Engineer: Which surface does this 66-residue minibinder cover on the 8-oxo-dGTP diphosphatase from Spirochaetales?

The target sequence is: MSKVSIACIALLNGKILVAHRNPTGQMGGRWEFPGGKVEPGETDKEAVVREIKEEFGITVVYVGKKIAETSFIHNEEKVLLHAYRIYVPHDGIEKKYTLTEHTEYNWIPVEDVAKLNFVDSDLLLYPKVKSYILEELKK

The starting binder is: MEKYLILEAENGKILLKLYYDYDENGEMAPYLFIIDIDDEDASPKIIKLTDEEAEKYEKLIEKLQQ

The predicted pose of the binder on its target:
Amino acid sequence: MSKVSIACIALLNGKILVAHRNPTGQMGGRWEFPGGKVEPGETDKEAVVREIKEEFGITVVYVGKKIAETSFIHNEEKVLLHAYRIYVPHDGIEKKYTLTEHTEYNWIPVEDVAKLNFVDSDLLLYPKVKSYILEELKK
Amino acid sequence: MEKYLILEAENGKILLKLYYDYDENGEMAPYLFIIDIDDEDASPKIIKLTDEEAEKYEKLIEKLQQ
């Protein structure tokens, strides 16, 4: 049975949320969409809520649809990666989210993902994520 | 201090969620998040509320959740 990870796509003021991984571990020091592994007994959407709370100290307003999926190999195992649109509270001008597993975060235009040193698996999601976000911006 | 209500209608369920978030001036304000949860393609409606409206929604949600 393949393991599942989720990636979270938040959109505020025309920009998407990206976060910089701590320098240790595989893909350390790279940018990523927020996310993590789905735990036993947990649905994808429950994992989204838990990971965002743990990593950014915020409660998602709503977990939307799965907008993309892919797979990759990690430690010789196939991992399914499911990307979800999420809705989150704004960070304030003076009050940032509380990070626990990242060195920083940023809100960027979706096009700027290509300019960052991004985690390889999230780059597999990127064409579909970009298409989705560009369509959302027309609304 | 999130409060929410799920309304059952003939064609599906509607989530109403009251929450606080920063407004355009950087000040905390109440908002109402509305979405058809049975339509995966639904877009939410997000409405900034006055404090008076937020109080009314809070009371309605509490009454109907009981």

Analyst: It covers a strand surface formed by target V61, Y62 and Y87, with K65 nearby, and a loop running through P89, H90, D91 and G92. The structures are modelled and every verdict on binding is a prediction drawn from them, with nothing measured. Each candidate is compared with the reference, the best design so far.

Engineer: What about D21P with F33M? Binder D21, on strand 2, touches target P89 and hydrogen-bonds to H90. Binder F33, on strand 3, rests against target V61, Y62 and Y87.

Analyst: Predicted affinity falls. Both positions keep their neighbours, but the hydrogen bonds to target H90 vanish and the binder shifts, taking its I37 off target Y62. Proline may suit the strand poorly, though either edit could be responsible.

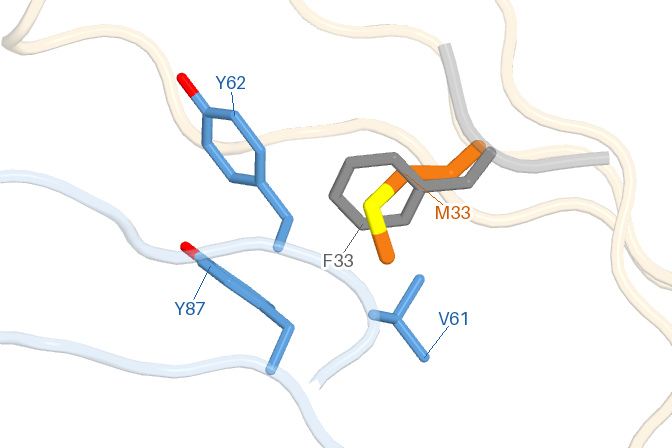
F33M beside target V61, Y62 and Y87, with the old side chain gray, the new one orange and target residues blue. In every panel, a dashed line is a polar contact in that particular model; the text follows the consensus of the predictions, so the two can differ.

Engineer: Binder Y22, on strand 2, lies against target H90, D91 and G92. What does Y22Q do?

Analyst: It is predicted to strengthen binding, and this candidate becomes the reference. Glutamine hydrogen-bonds to the backbone of target H90 and K95, while binder E2 gains contact with target T59. The amide probably suits the loop's exposed backbone groups.

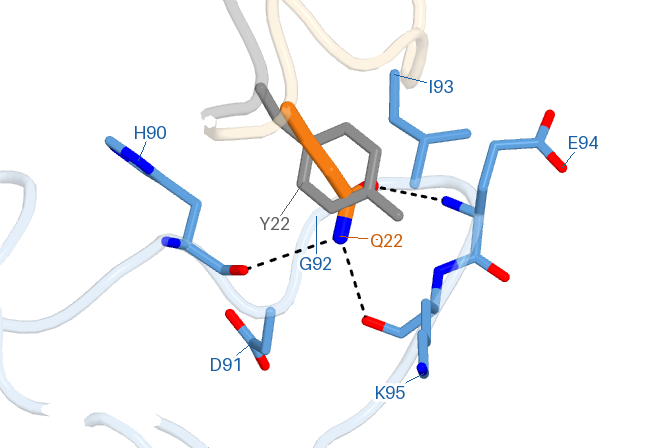
Y22Q beside the target stretch from H90 to K95.

Engineer: And K17M? Binder K17, on strand 2, leans on target V61 and hydrogen-bonds to its backbone.

Analyst: Predicted affinity falls sharply, and no reliable bound arrangement emerges. Methionine keeps a long hydrophobic chain but cannot donate that hydrogen bond, which suggests the lysine's amino group helps position the binder.

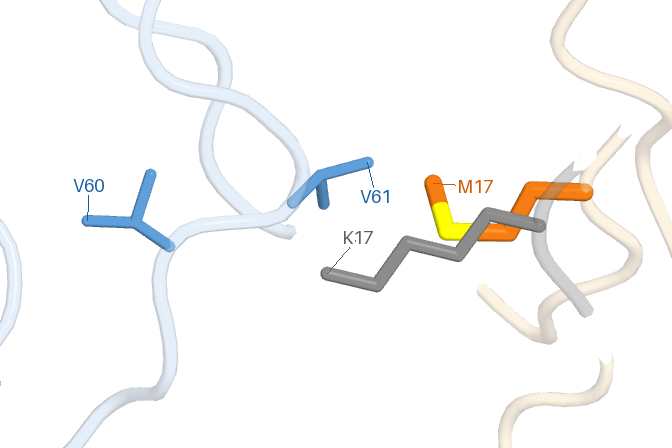
K17M beside target V60 and V61.

Engineer: How do the loop edits D41P and S43N fare? Binder D41 forms a salt bridge with target K65, and binder S43 grazes target K139.

Analyst: The modelled interface deteriorates badly, leaving the binder's placement uncertain. Losing the charge pair or stiffening the loop could explain it, but S43N may contribute too.

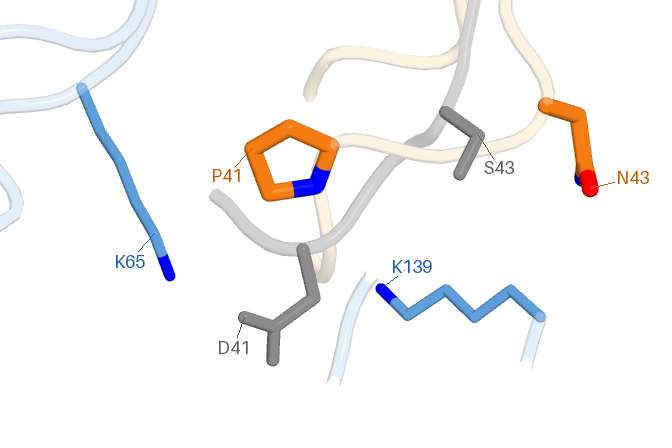
D41P and S43N with target K65 and K139.

Engineer: Take I35Y with E40Q. Binder I35, on strand 3, sits against target Y62, while the binder's loop residue E40 just reaches target K65.

Analyst: The pair is predicted to weaken binding greatly. There is no dependable complex to inspect, but tyrosine may be too bulky for the space beside target Y62. Its effect cannot be separated from the lost charge.

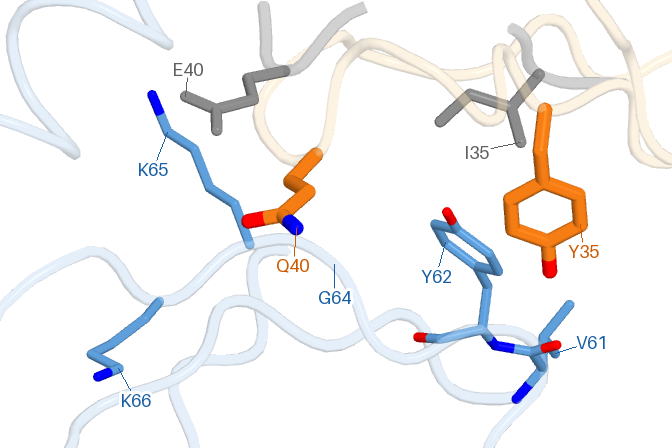
I35Y and E40Q overlaid on the reference pose, near target Y62 and K65.

Engineer: What happens with Q22K, replacing the glutamine that bonds to the backbone of target H90 and K95?

Analyst: Predicted affinity falls steeply. Lysine forms a salt bridge with target E94, but gives up the backbone bonds and approaches the positive target K96. Binder E2 also leaves target T59. Those costs seem to outweigh the new charge pair.

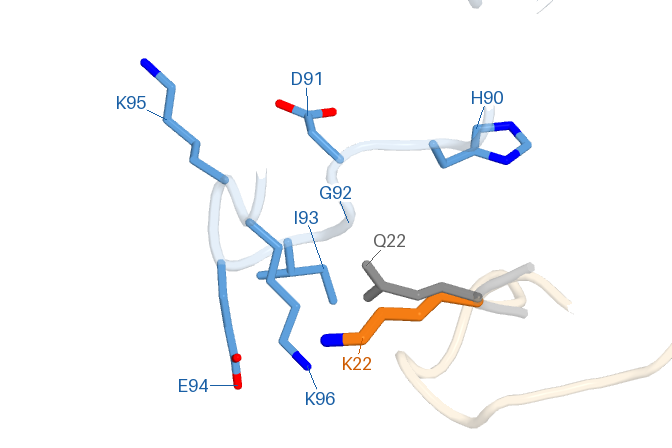
Q22K beside target residues H90 through K96.

Engineer: Suppose F33W comes with I35V. Both original residues touch target Y62, and the phenylalanine also meets V61 and Y87.

Analyst: The modelled interface deteriorates severely, with no trustworthy placement. Enlarging one side chain while shortening its strand neighbour may spoil the fit around target Y62.

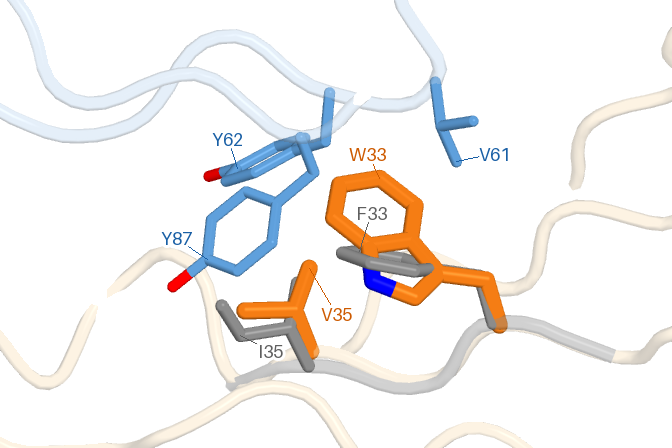
F33W and I35V overlaid on the reference pose, with target V61, Y62 and Y87.

Engineer: How about D21S with Q22K? Binder D21 bonds to the side chain and backbone of target H90, and binder Q22 to the target loop's backbone.

Analyst: This candidate is predicted to weaken binding. Serine keeps the bond to the backbone of target H90 but loses the one to its ring, and lysine only brushes H90 and D91. The lost hydrogen bonds are a plausible cause.

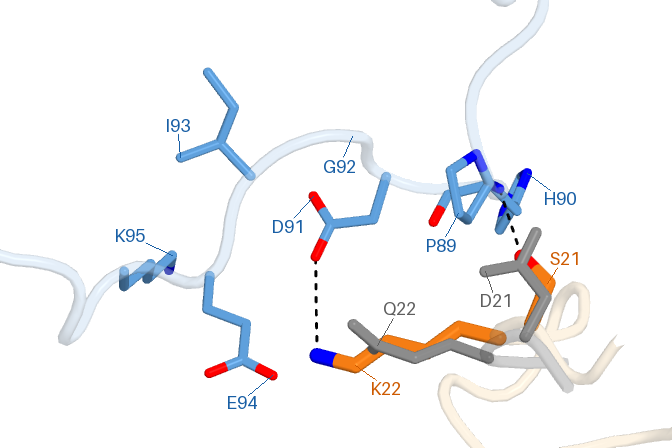
D21S and Q22K along target residues P89 through K95.

Engineer: In the binder loop, E40 skims target K65 and D41 pairs with its charge. What follows from E40N and D41L?

Analyst: Predicted affinity falls. Asparagine stays at the fringe of target K65, leucine only grazes target K139, and the salt bridge is gone. Negative charge here probably helps, although neither edit is isolated.

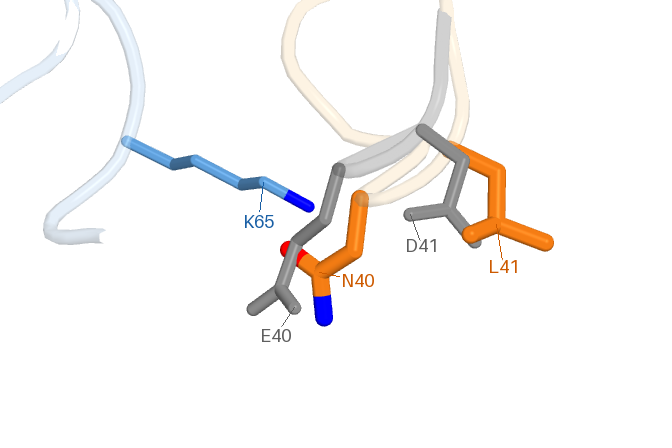
E40N and D41L near target K65.

Engineer: Consider Q22D with E24F. Binder Q22 holds the backbone of target H90 and K95, while binder E24 has no consistent partner.

Analyst: The modelled interface deteriorates greatly, and the binder has no clear position. Aspartate lacks glutamine's hydrogen-bond donor and might be repelled by target D91 and E94. The new phenylalanine could also interfere.

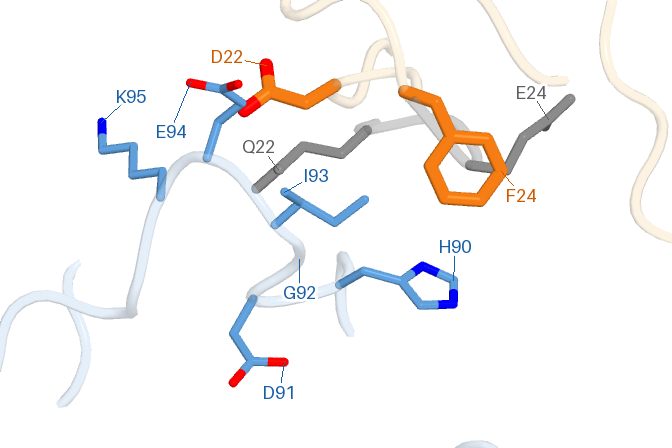
Q22D and E24F overlaid on the reference pose, with target H90 through K95.

Engineer: And K17F with F33A? Binder K17 bonds to the backbone of target V61, and binder F33 covers target V61, Y62 and Y87.

Analyst: Together they are predicted to weaken binding drastically, leaving no credible bound arrangement. One removes a hydrogen-bond donor and the other a broad hydrophobic face, so either could undermine the fit.

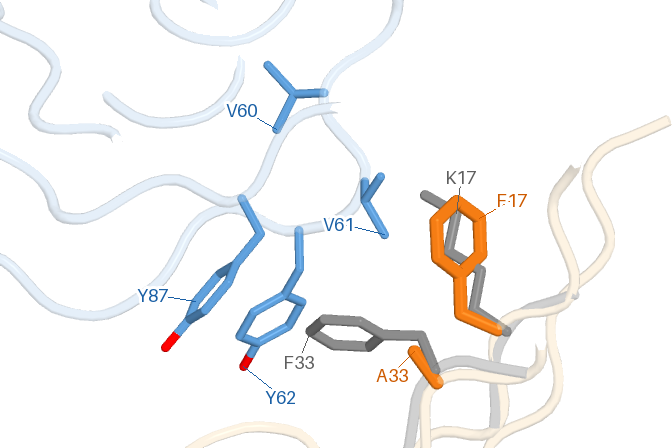
K17F and F33A overlaid on the reference pose, near target V60, V61, Y62 and Y87.

Engineer: What if K3E accompanies Q22Y? Binder K3, on strand 1, has no regular target contact, whereas Q22 has its bonds to the target backbone.

Analyst: Predicted affinity is about unchanged, so the reference keeps Q22. Tyrosine lies against target D91 and G92 without those bonds. Given the earlier gain from Y22Q, the contacts do not explain the tie.

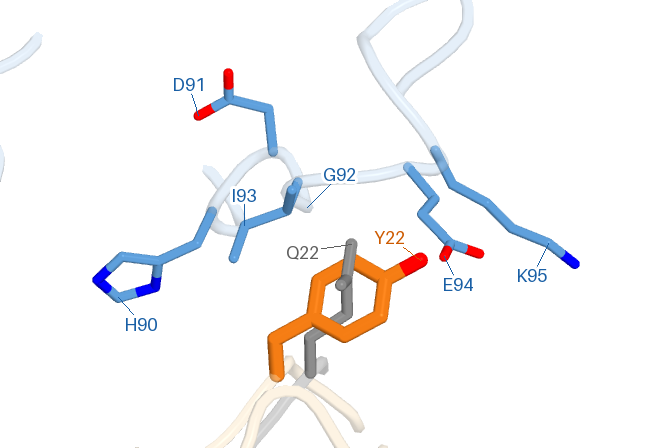
Q22Y beside target H90 through K95.

Engineer: Binder P44 sits in a loop, against target Y87. What does P44F do there?

Analyst: Predicted affinity falls a long way, and the complex becomes uncertain. Proline probably supplies a compact contact or a loop shape that the larger phenylalanine cannot preserve.

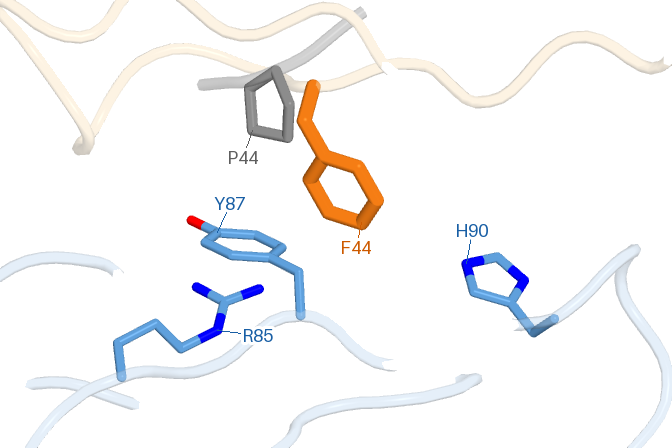
P44F with target R85, Y87 and H90.

Engineer: How does Y19L with Q22L compare? On binder strand 2, Y19 touches target V61 and Q22 bonds to target H90 and K95.

Analyst: The modelled interface deteriorates sharply, without a convincing placement. Leucine offers neither tyrosine's ring nor glutamine's amide, and it is unclear which loss matters more.

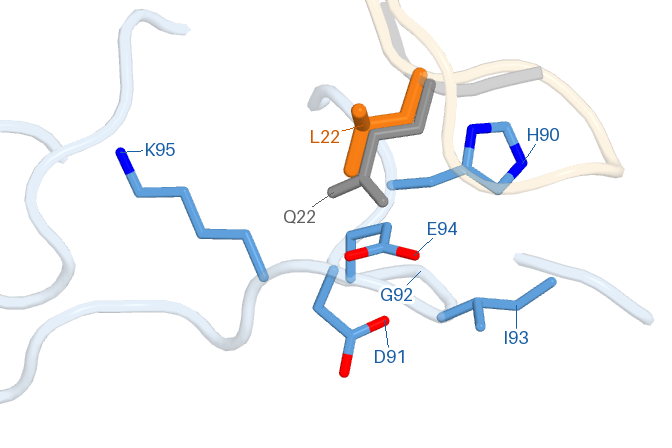
Q22L overlaid on the reference pose, beside target H90 through K95.

Engineer: And L15F with Q22I? Binder L15, on strand 2, rests on target Y62, and binder Q22 again starts with its bonds to target H90 and K95.

Analyst: Predicted affinity rises, and both edits enter the reference. Phenylalanine stays on target Y62, isoleucine only skims the target loop, and binder K17 gains a bond to the backbone of target V60. Aromatic packing and that bond may outweigh the lost glutamine contacts, but neither edit can take sole credit.

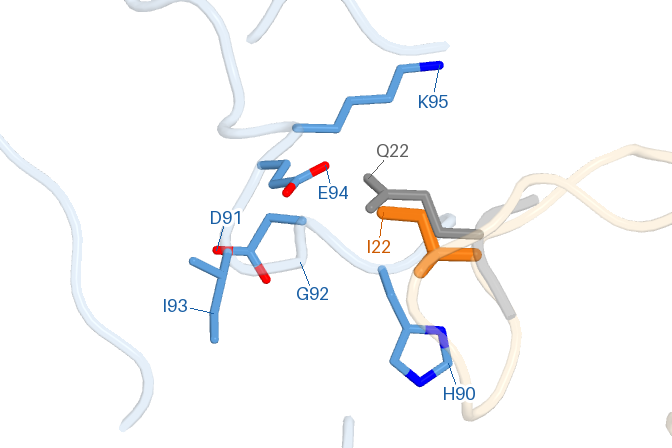
Q22I alongside target H90 through K95.

Engineer: What about K17W with F33W? Binder K17 now bonds to the backbone of target V60 and V61, while binder F33 still meets target V61, Y62 and Y87.

Analyst: They are predicted to weaken binding severely, and no reliable complex results. Tryptophan probably cannot reproduce the lysine's bonding geometry, and the large rings may crowd target V61.

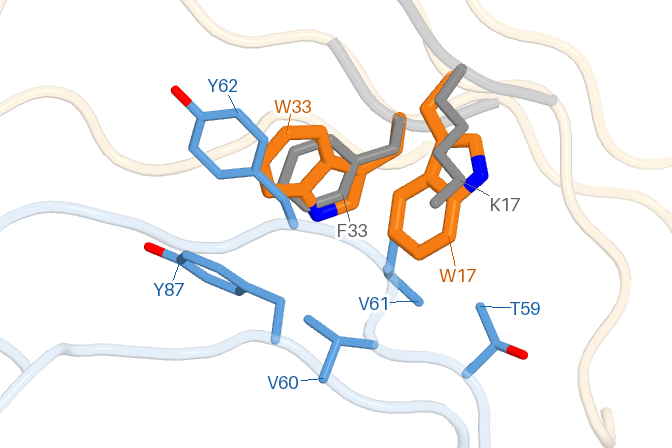
K17W and F33W overlaid on the reference pose, with target V60, V61, Y62 and Y87.

Engineer: Take D21A with I22W. Binder D21 touches target P89 and bonds to H90, while binder I22 lightly contacts target H90, D91, G92 and K95.

Analyst: The modelled interface improves, making this candidate the reference. Alanine meets target D91. Tryptophan spreads over target D91, E94 and K95, and its own backbone hydrogen-bonds to H90 and D91. Binder Y19 also gains contact with target P89 and a bond to H90. The small alanine may make room for this arrangement, though the edits are only seen together.

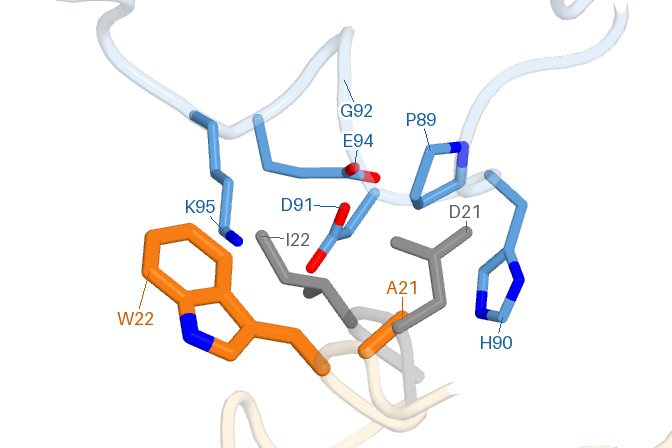
D21A and I22W with target P89, H90, D91, E94 and K95.

Engineer: Binder S43, in the loop, has only a glancing contact with target K139. What does S43K give?

Analyst: Predicted affinity falls. The lysine still hardly meets target K139, and binder D41 loses its salt bridge with target K65. The added positive charge may draw that aspartate away.

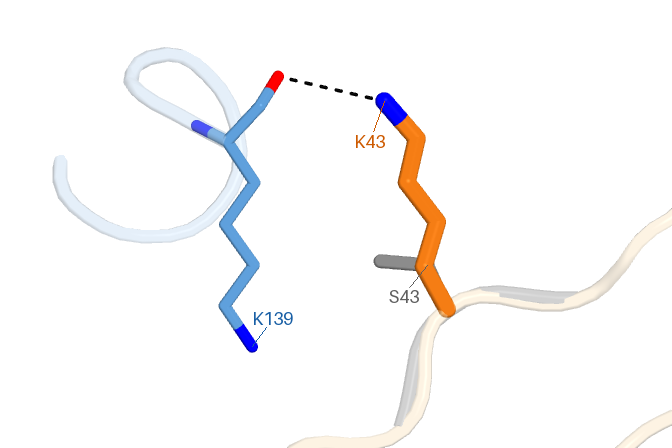
S43K near target K139.

Engineer: Which design comes out best overall?

Analyst: The one carrying L15F, D21A and Y22W relative to the start. Its predicted affinity is far higher, and its interface is modelled with confidence.

Its sequence is: MEKYLILEAENGKIFLKLYYAWDENGEMAPYLFIIDIDDEDASPKIIKLTDEEAEKYEKLIEKLQQ

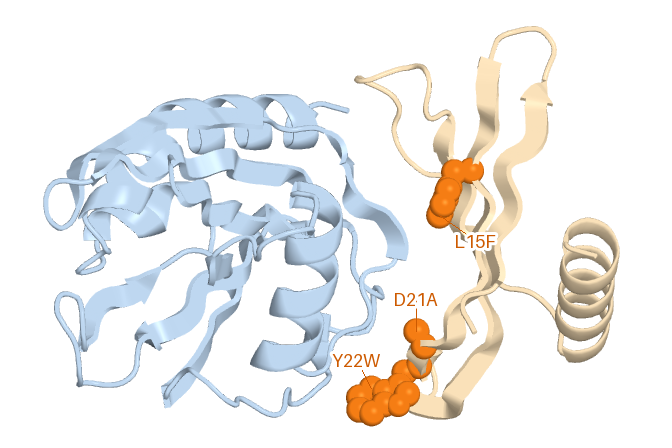
The whole final complex, with the target pale blue, the binder pale orange and side chains that differ from the start as orange spheres.

Engineer: What does this target want from a binder?

Analyst: The predictions favor a closely fitted hydrophobic cover over target V61, Y62 and Y87, supplied by the binder's aromatic F15 and F33, aliphatic I35 and I37, and compact P44. Beside it, they favor binder K17 donating hydrogen bonds to the target backbone and an acidic D41 facing target K65. At the target loop around H90, they favor binder Y19 with a small A21 and broad W22 together, although glutamine at 22 also helps in the starting background.

The clearest edits to avoid are K17M, Q22K, P44F and S43K, each predicted to weaken binding alone. Replacing binder Y19, F33, I35 or D41 also looks unfavorable, though that evidence comes only from paired edits.